User: The target is glutathione-dependent formaldehyde-activating GFA, from Pseudomonadota.

Its sequence is: MTQDYTGSCLCGAIAFELTGDIAAFFLCYCSRCRKGTGSAHAANLFAPDALIYWTRGAEHLRQYQHNNSRHCRSFCPTCASPMPQVQPDCIVIPAGCLDQVPEVPISAGICWSDRAKWVDGIAAADKTDGLPQNHSRR

The starting nanobody is: QVQLQESGGGLVQPGGSLRLSCAASGSISSILQTGWYRQVPGKERELVATIHNKGRTKFADSARGRFTISRGNAKNTVYLQMNNLKPEDTAVYYCWSYVQGRTSPFTWGQGTQVTVSS

Modelled complex:
Amino acid sequence: MTQDYTGSCLCGAIAFELTGDIAAFFLCYCSRCRKGTGSAHAANLFAPDALIYWTRGAEHLRQYQHNNSRHCRSFCPTCASPMPQVQPDCIVIPAGCLDQVPEVPISAGICWSDRAKWVDGIAAADKTDGLPQNHSRR
Amino acid sequence: QVQLQESGGGLVQPGGSLRLSCAASGSISSILQTGWYRQVPGKERELVATIHNKGRTKFADSARGRFTISRGNAKNTVYLQMNNLKPEDTAVYYCWSYVQGRTSPFTWGQGTQVTVSS
């Protein structure tokens, strides 16, 4: 049985379908991934046997290849949302662009030794259901 | 660095067949996916079929069962075989490729007209 996923960028200019199984779900903490997302990590799904179909705005898709490294980002140039990337042996999907929950758990946090120091504080930080509230007036 | 040239369009009667060709030149080893879109004047391009570099294929519902997509022996040409053509298949057909390592990964051909008319 194959799995079907849909996804899009924030502004909706680019949309896609993904059919197939996701083999792995990695959180990468390396400095390139942090700079690429502007955050603690890049959360990527790896699908070597999936098919992707660009249902809207394929011509708008842009990529950045960092030097001769393996680091490449695919994105919507209008809203900057990360988008799936087709590679020779795999499709790499930013987890946040999917409309459905991936049918695979997080496989690992990789490049962990390169994490930003503040990552260690995430678990202990307060969690709120919405935006943080100001102090109560006195 | 990848150029695509479509051919094989033309006028055909309903129920007829056409075979479209998409010839790629340049850095063809960088092509990861190839496919066909079609466009009726005044409408957006519509996906018709896709073939991935591992040979898997997918078709739009309107094409399923009537069209096939294949890759030539040298891998520089992709074919769309269109059978049992209907008037609603009338459009300009564009070949496209997803090319590895480009800032804009999609490349398009110039298009070939398919007209299905009595």

Where is the binding site?

Expert: It spans target strands around L51, Q63 and V86, with neighboring loops and a helix. All structures and binding effects here are computed predictions, not measurements. Numbering runs sequentially along each chain, with no antibody scheme. Each mutant is made from the parent sequence, the best nanobody so far.

User: How's binding affected by R56M/K58W?

Expert: It isn't, really, in the prediction, so the parent sequence stays. The binder loses a hydrogen bond to target D49's backbone and a salt bridge to target E17. Both new side chains still rest against target L51 or Y53, which may suffice.

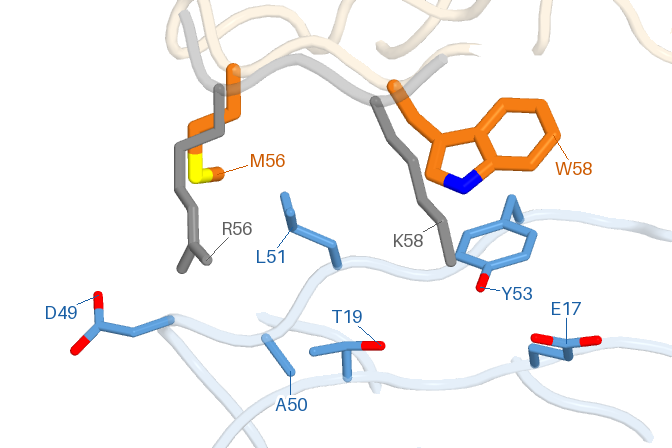
R56M/K58W near target E17, D49, L51 and Y53, with old side chains gray, new ones orange and target residues blue. Only one of the repeated predictions is pictured each time, with dashes for its possible hydrogen bonds; the text counts only contacts that most of the models share.

User: Quick question: does Q33L/T103G/F106Y make it bind better?

Expert: No, predicted binding is worse, so the mutant is dropped. Binder positions 33 and 103 keep their contacts, and Y106 adds a hydrogen bond to target W54. However, binder Y37 and Y98 lose bonds to target W54 and Q63, respectively, which may outweigh new CDR3 backbone bonds.

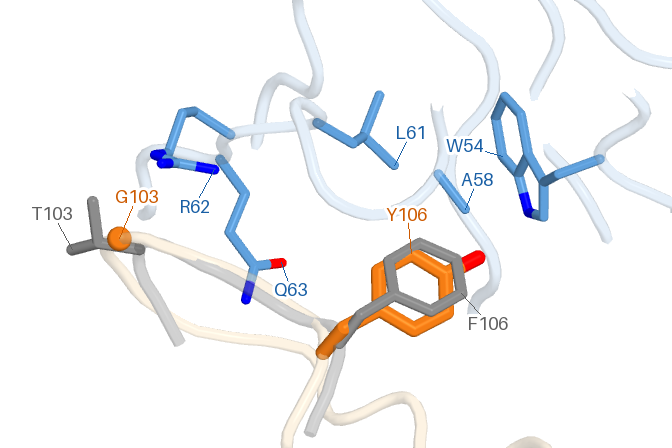
F106Y/T103G beside target W54, A58, L61 and Q63.

User: Does T57L/Y98K/P105Y leave affinity intact?

Expert: No, predicted affinity drops sharply, and the parent sequence stands. There, binder Y98 hydrogen-bonds to target Q63 and V86, while binder P105 lies against target L61, R62 and Q63. Replacing both rings may disrupt that fit, but the mutant cannot be placed reliably.

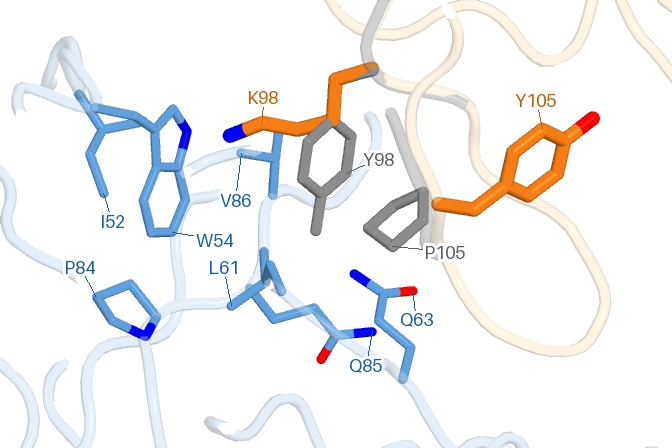
Y98K/P105Y overlaid on the parent's pose, near target L61, Q63 and V86.

User: Is K58R/Y98L/S104E likely to strengthen binding?

Expert: No, it is predicted to weaken it greatly and is discarded. Leucine cannot make the side-chain hydrogen bonds of binder Y98, and glutamate replaces a small serine bonded to target R62. With no dependable bound structure, the cause stays uncertain.

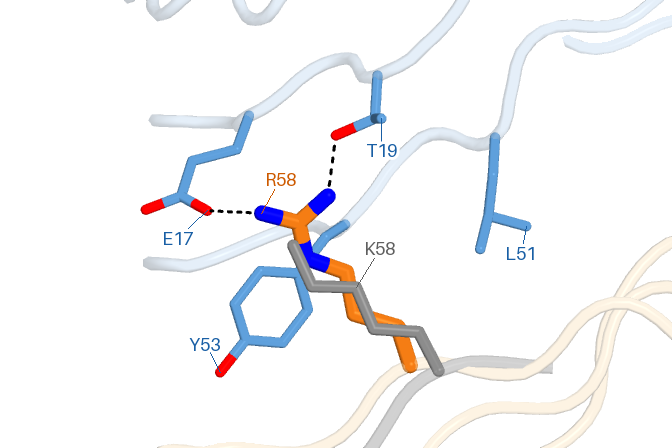
K58R near target E17, T19, L51 and Y53.

User: Would N53H/K58S tighten or loosen the grip?

Expert: Neither, as modelled, so nothing carries forward. Binder H53 turns a glancing contact with target P88 into packing and a hydrogen bond to its backbone. Binder S58 gives up the salt bridge to target E17, so gain and loss may cancel.

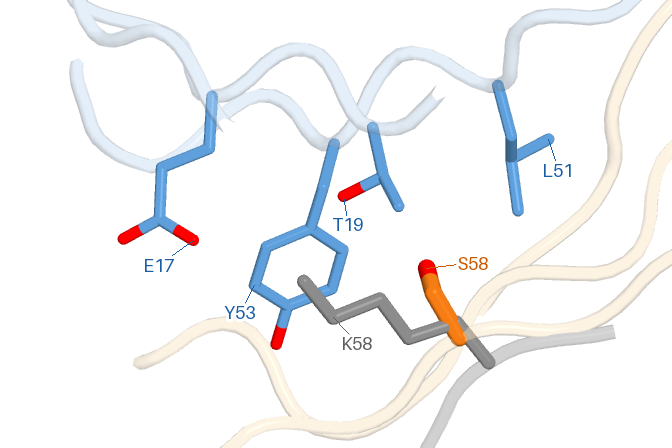
K58S beside target E17 and Y53.

User: What's the binding verdict on L32T/Q100F?

Expert: Favorable: stronger predicted binding, making this the parent sequence. Binder T32 keeps leucine's packing, and its hydroxyl bonds to target V86's backbone. Binder F100 spreads across target C72, Q85, Q87 and P88, where glutamine met only P88. The neighboring CDR3 backbone also gains bonds to target Q63, although binder Q33 and Y37 lose contacts. Either substitution could drive the gain.

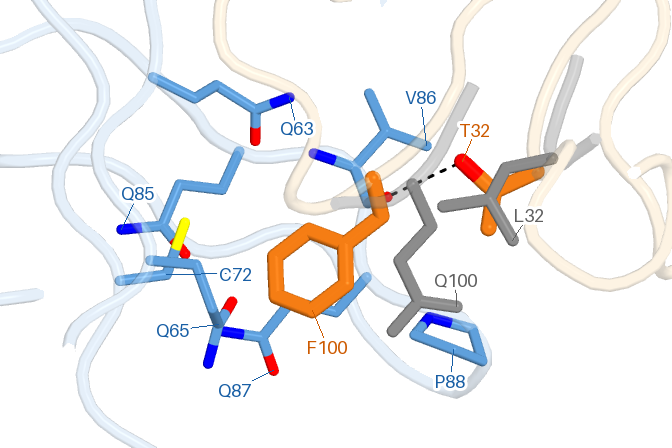
L32T/Q100F among target C72, Q85, V86, Q87 and P88.

User: How's binding affected by R56H/R102I?

Expert: Hardly at all in the prediction, so the parent sequence stays. Binder H56 keeps the packing against target D49 and L51 and adds a bond to D49's backbone. Binder position 102 reaches target Q63 through its own backbone, which isoleucine supplies too.

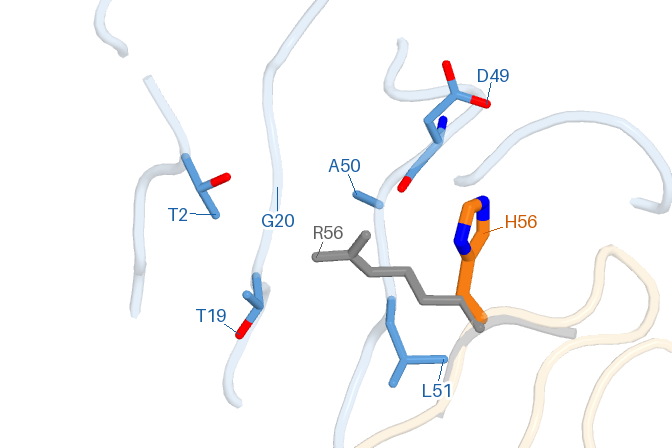
R56H near target D49, A50 and L51.

User: Does N53R/F100L make it bind better?

Expert: No, predicted binding stays about the same, and neither substitution is kept. Binder R53 only grazes target P88, as asparagine does. The smaller L100 loses target C72 and Q85 but holds Q87 and P88. A new bond from binder H52 to target Q87's backbone may compensate.

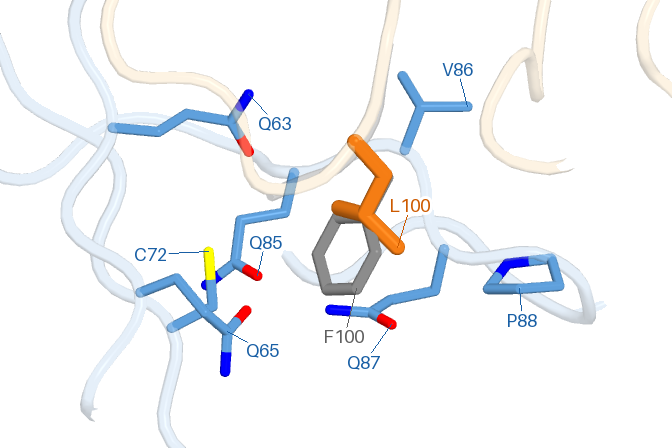
F100L beside target C72, Q85, Q87 and P88.

User: Does H52N/K58R leave affinity intact?

Expert: Predicted affinity actually increases, and both substitutions join the parent sequence. Binder N52 stays against target L51 and adds a hydrogen bond to target A50's backbone, while binder K54 gains a salt bridge to target D49. Binder R58 preserves lysine's contacts, including the salt bridge to target E17. The new polar contacts may explain the gain, but neither substitution is isolated.

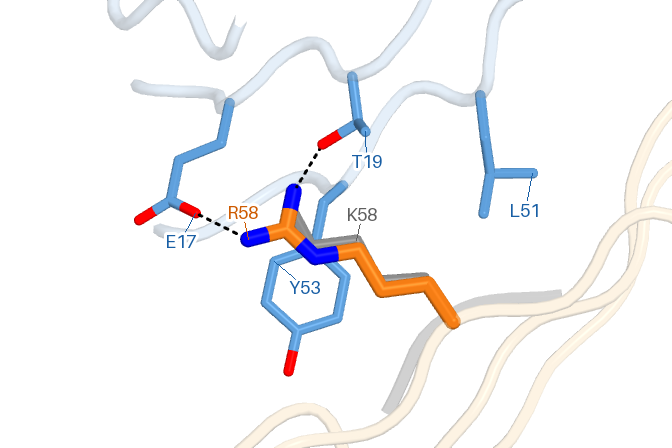
K58R with target E17, T19, L51 and Y53.

User: Is Y98L/T103R likely to strengthen binding?

Expert: No, it is expected to weaken it, so the parent sequence holds. Binder R103 retains the backbone pairing with target Q63. Binder L98 still touches target V86 but loses tyrosine's hydrogen bonds to it and to target Q63, and binder T32 loses its bond too. That suggests position 98 is responsible.

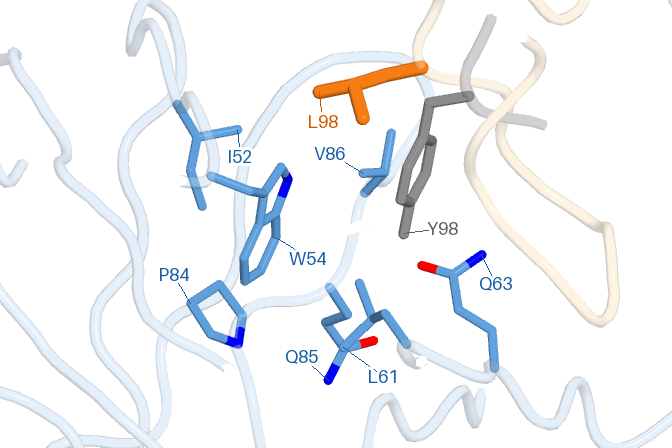
Y98L near target W54, Q63 and V86.

User: Would Y98F/F100L/F106Y tighten or loosen the grip?

Expert: Loosen it greatly, as modelled, so the mutant is set aside. Lacking the hydroxyl, binder F98 packs against target W54, L61 and V86 without hydrogen bonding. Binder L100 retains only target P88, and binder Y106 trades target W54 and L61 for E59. With binder T32, G101 and S104 also losing bonds, the damage may be cumulative.

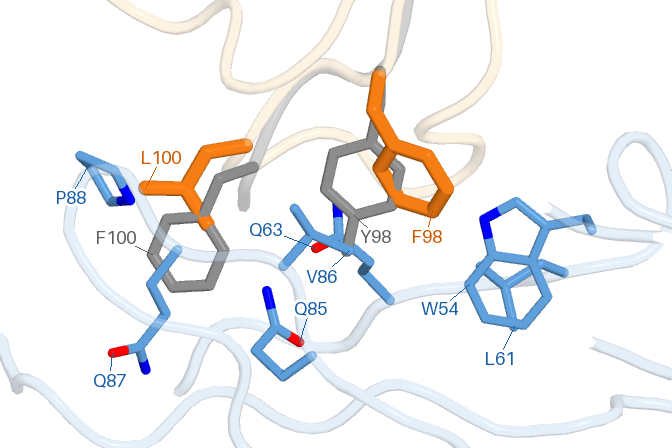
Y98F/F100L among target W54, L61, V86 and P88.

User: What's the binding verdict on Q33D/F100Y/R102S?

Expert: Favorable: computed binding is stronger, and this becomes the parent sequence. Binder Y100 keeps the ring against target C72, Q87 and P88 and adds a hydrogen bond to Q87. Binder D33 and S102 lose hydrogen bonds to target I52 and Q63, respectively, and scarcely reach the surface. The tyrosine hydroxyl plausibly helps, though contacts alone don't explain the net gain.

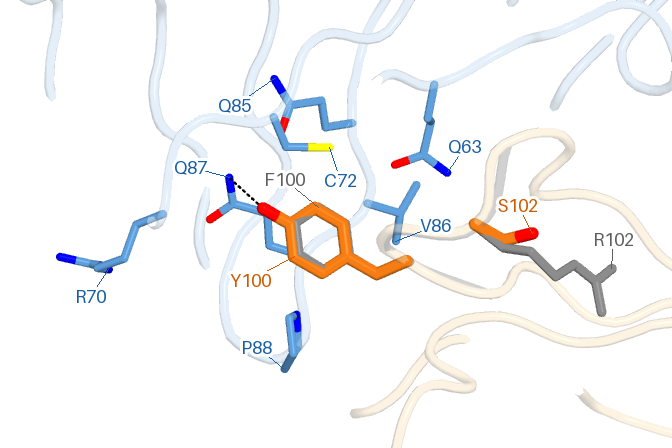
F100Y/R102S near target Q63, C72, Q87 and P88.

User: How's binding affected by G101K/F106M?

Expert: No real change is predicted, so neither is adopted. Binder K101 exchanges a backbone bond to target Q63 for packing against target Q65. The flexible M106 keeps target A58 while swapping target W54 for E59. These look like even trades.

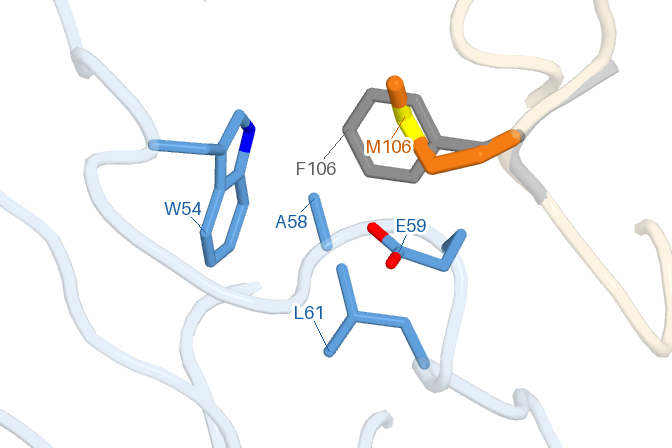
F106M beside target W54, A58 and E59.

User: Does T57K/Y98R/T103R make it bind better?

Expert: No, predicted binding is far worse, and the parent sequence remains. Binder T57 is peripheral and T103 binds through its backbone, so suspicion falls on putting a charge where binder Y98 meets hydrophobic target V86. No reliable bound arrangement emerges to confirm this.

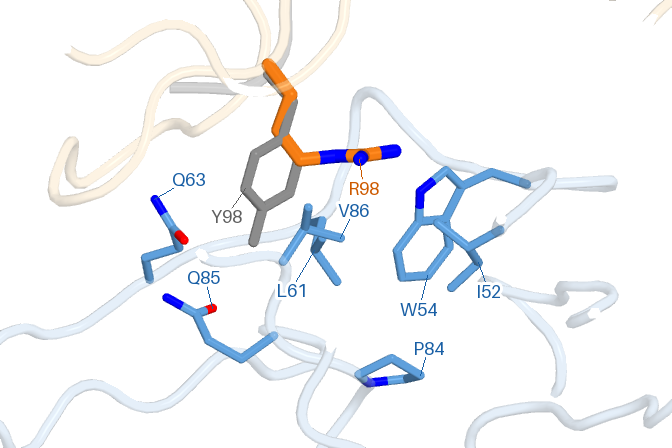
Y98R near target L61, Q63 and V86.

User: Does F59S/S102N/F106I leave affinity intact?

Expert: Yes, predicted affinity is intact, and the parent sequence is unchanged. Binder position 59 remains marginal, and N102 regains a backbone bond to target Q63. Binder I106, like methionine, leaves target W54 and sits against A58 and E59, suggesting a ring is dispensable here.

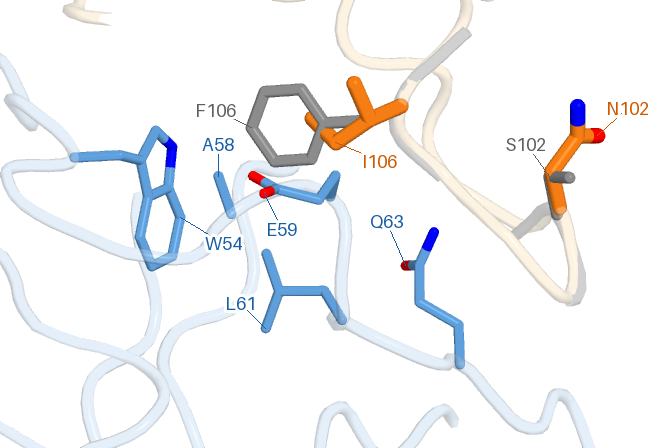
F106I/S102N near target W54, A58, E59 and Q63.

User: Which design is best overall?

Expert: The one carrying L32T/Q33D/H52N/K58R/Q100Y/R102S, which is predicted to bind far better than the start, with a confidently modelled interface.

Its sequence is: QVQLQESGGGLVQPGGSLRLSCAASGSISSITDTGWYRQVPGKERELVATINNKGRTRFADSARGRFTISRGNAKNTVYLQMNNLKPEDTAVYYCWSYVYGSTSPFTWGQGTQVTVSS

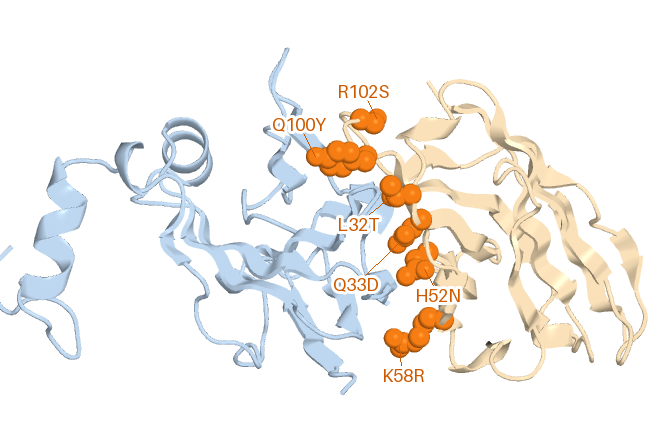
The whole final complex, with the target pale blue, the binder pale orange and side chains that differ from the start as orange spheres.

User: What does this target want from a binder?

Expert: Around target V86, Q87 and P88, the predictions favor side chains that both pack and hydrogen-bond: binder T32, Y98 and Y100. Along target L61 to Q63, they favor CDR3 backbone bonds, supported by binder S104 and P105. In CDR2, they favor a small polar N52 for target A50's backbone and positive charges at 54 and 58 facing target D49 and E17, though the charge at 58 appears dispensable in the starting design. Binder position 106 accepts nonpolar phenylalanine, methionine or isoleucine, while tyrosine there appears only in mutants predicted to bind worse.

Because substitutions come in groups, these preferences are inferences. The clearest thing to avoid is replacing binder Y98: every mutant with lysine, arginine, leucine or even phenylalanine there has weaker predicted binding.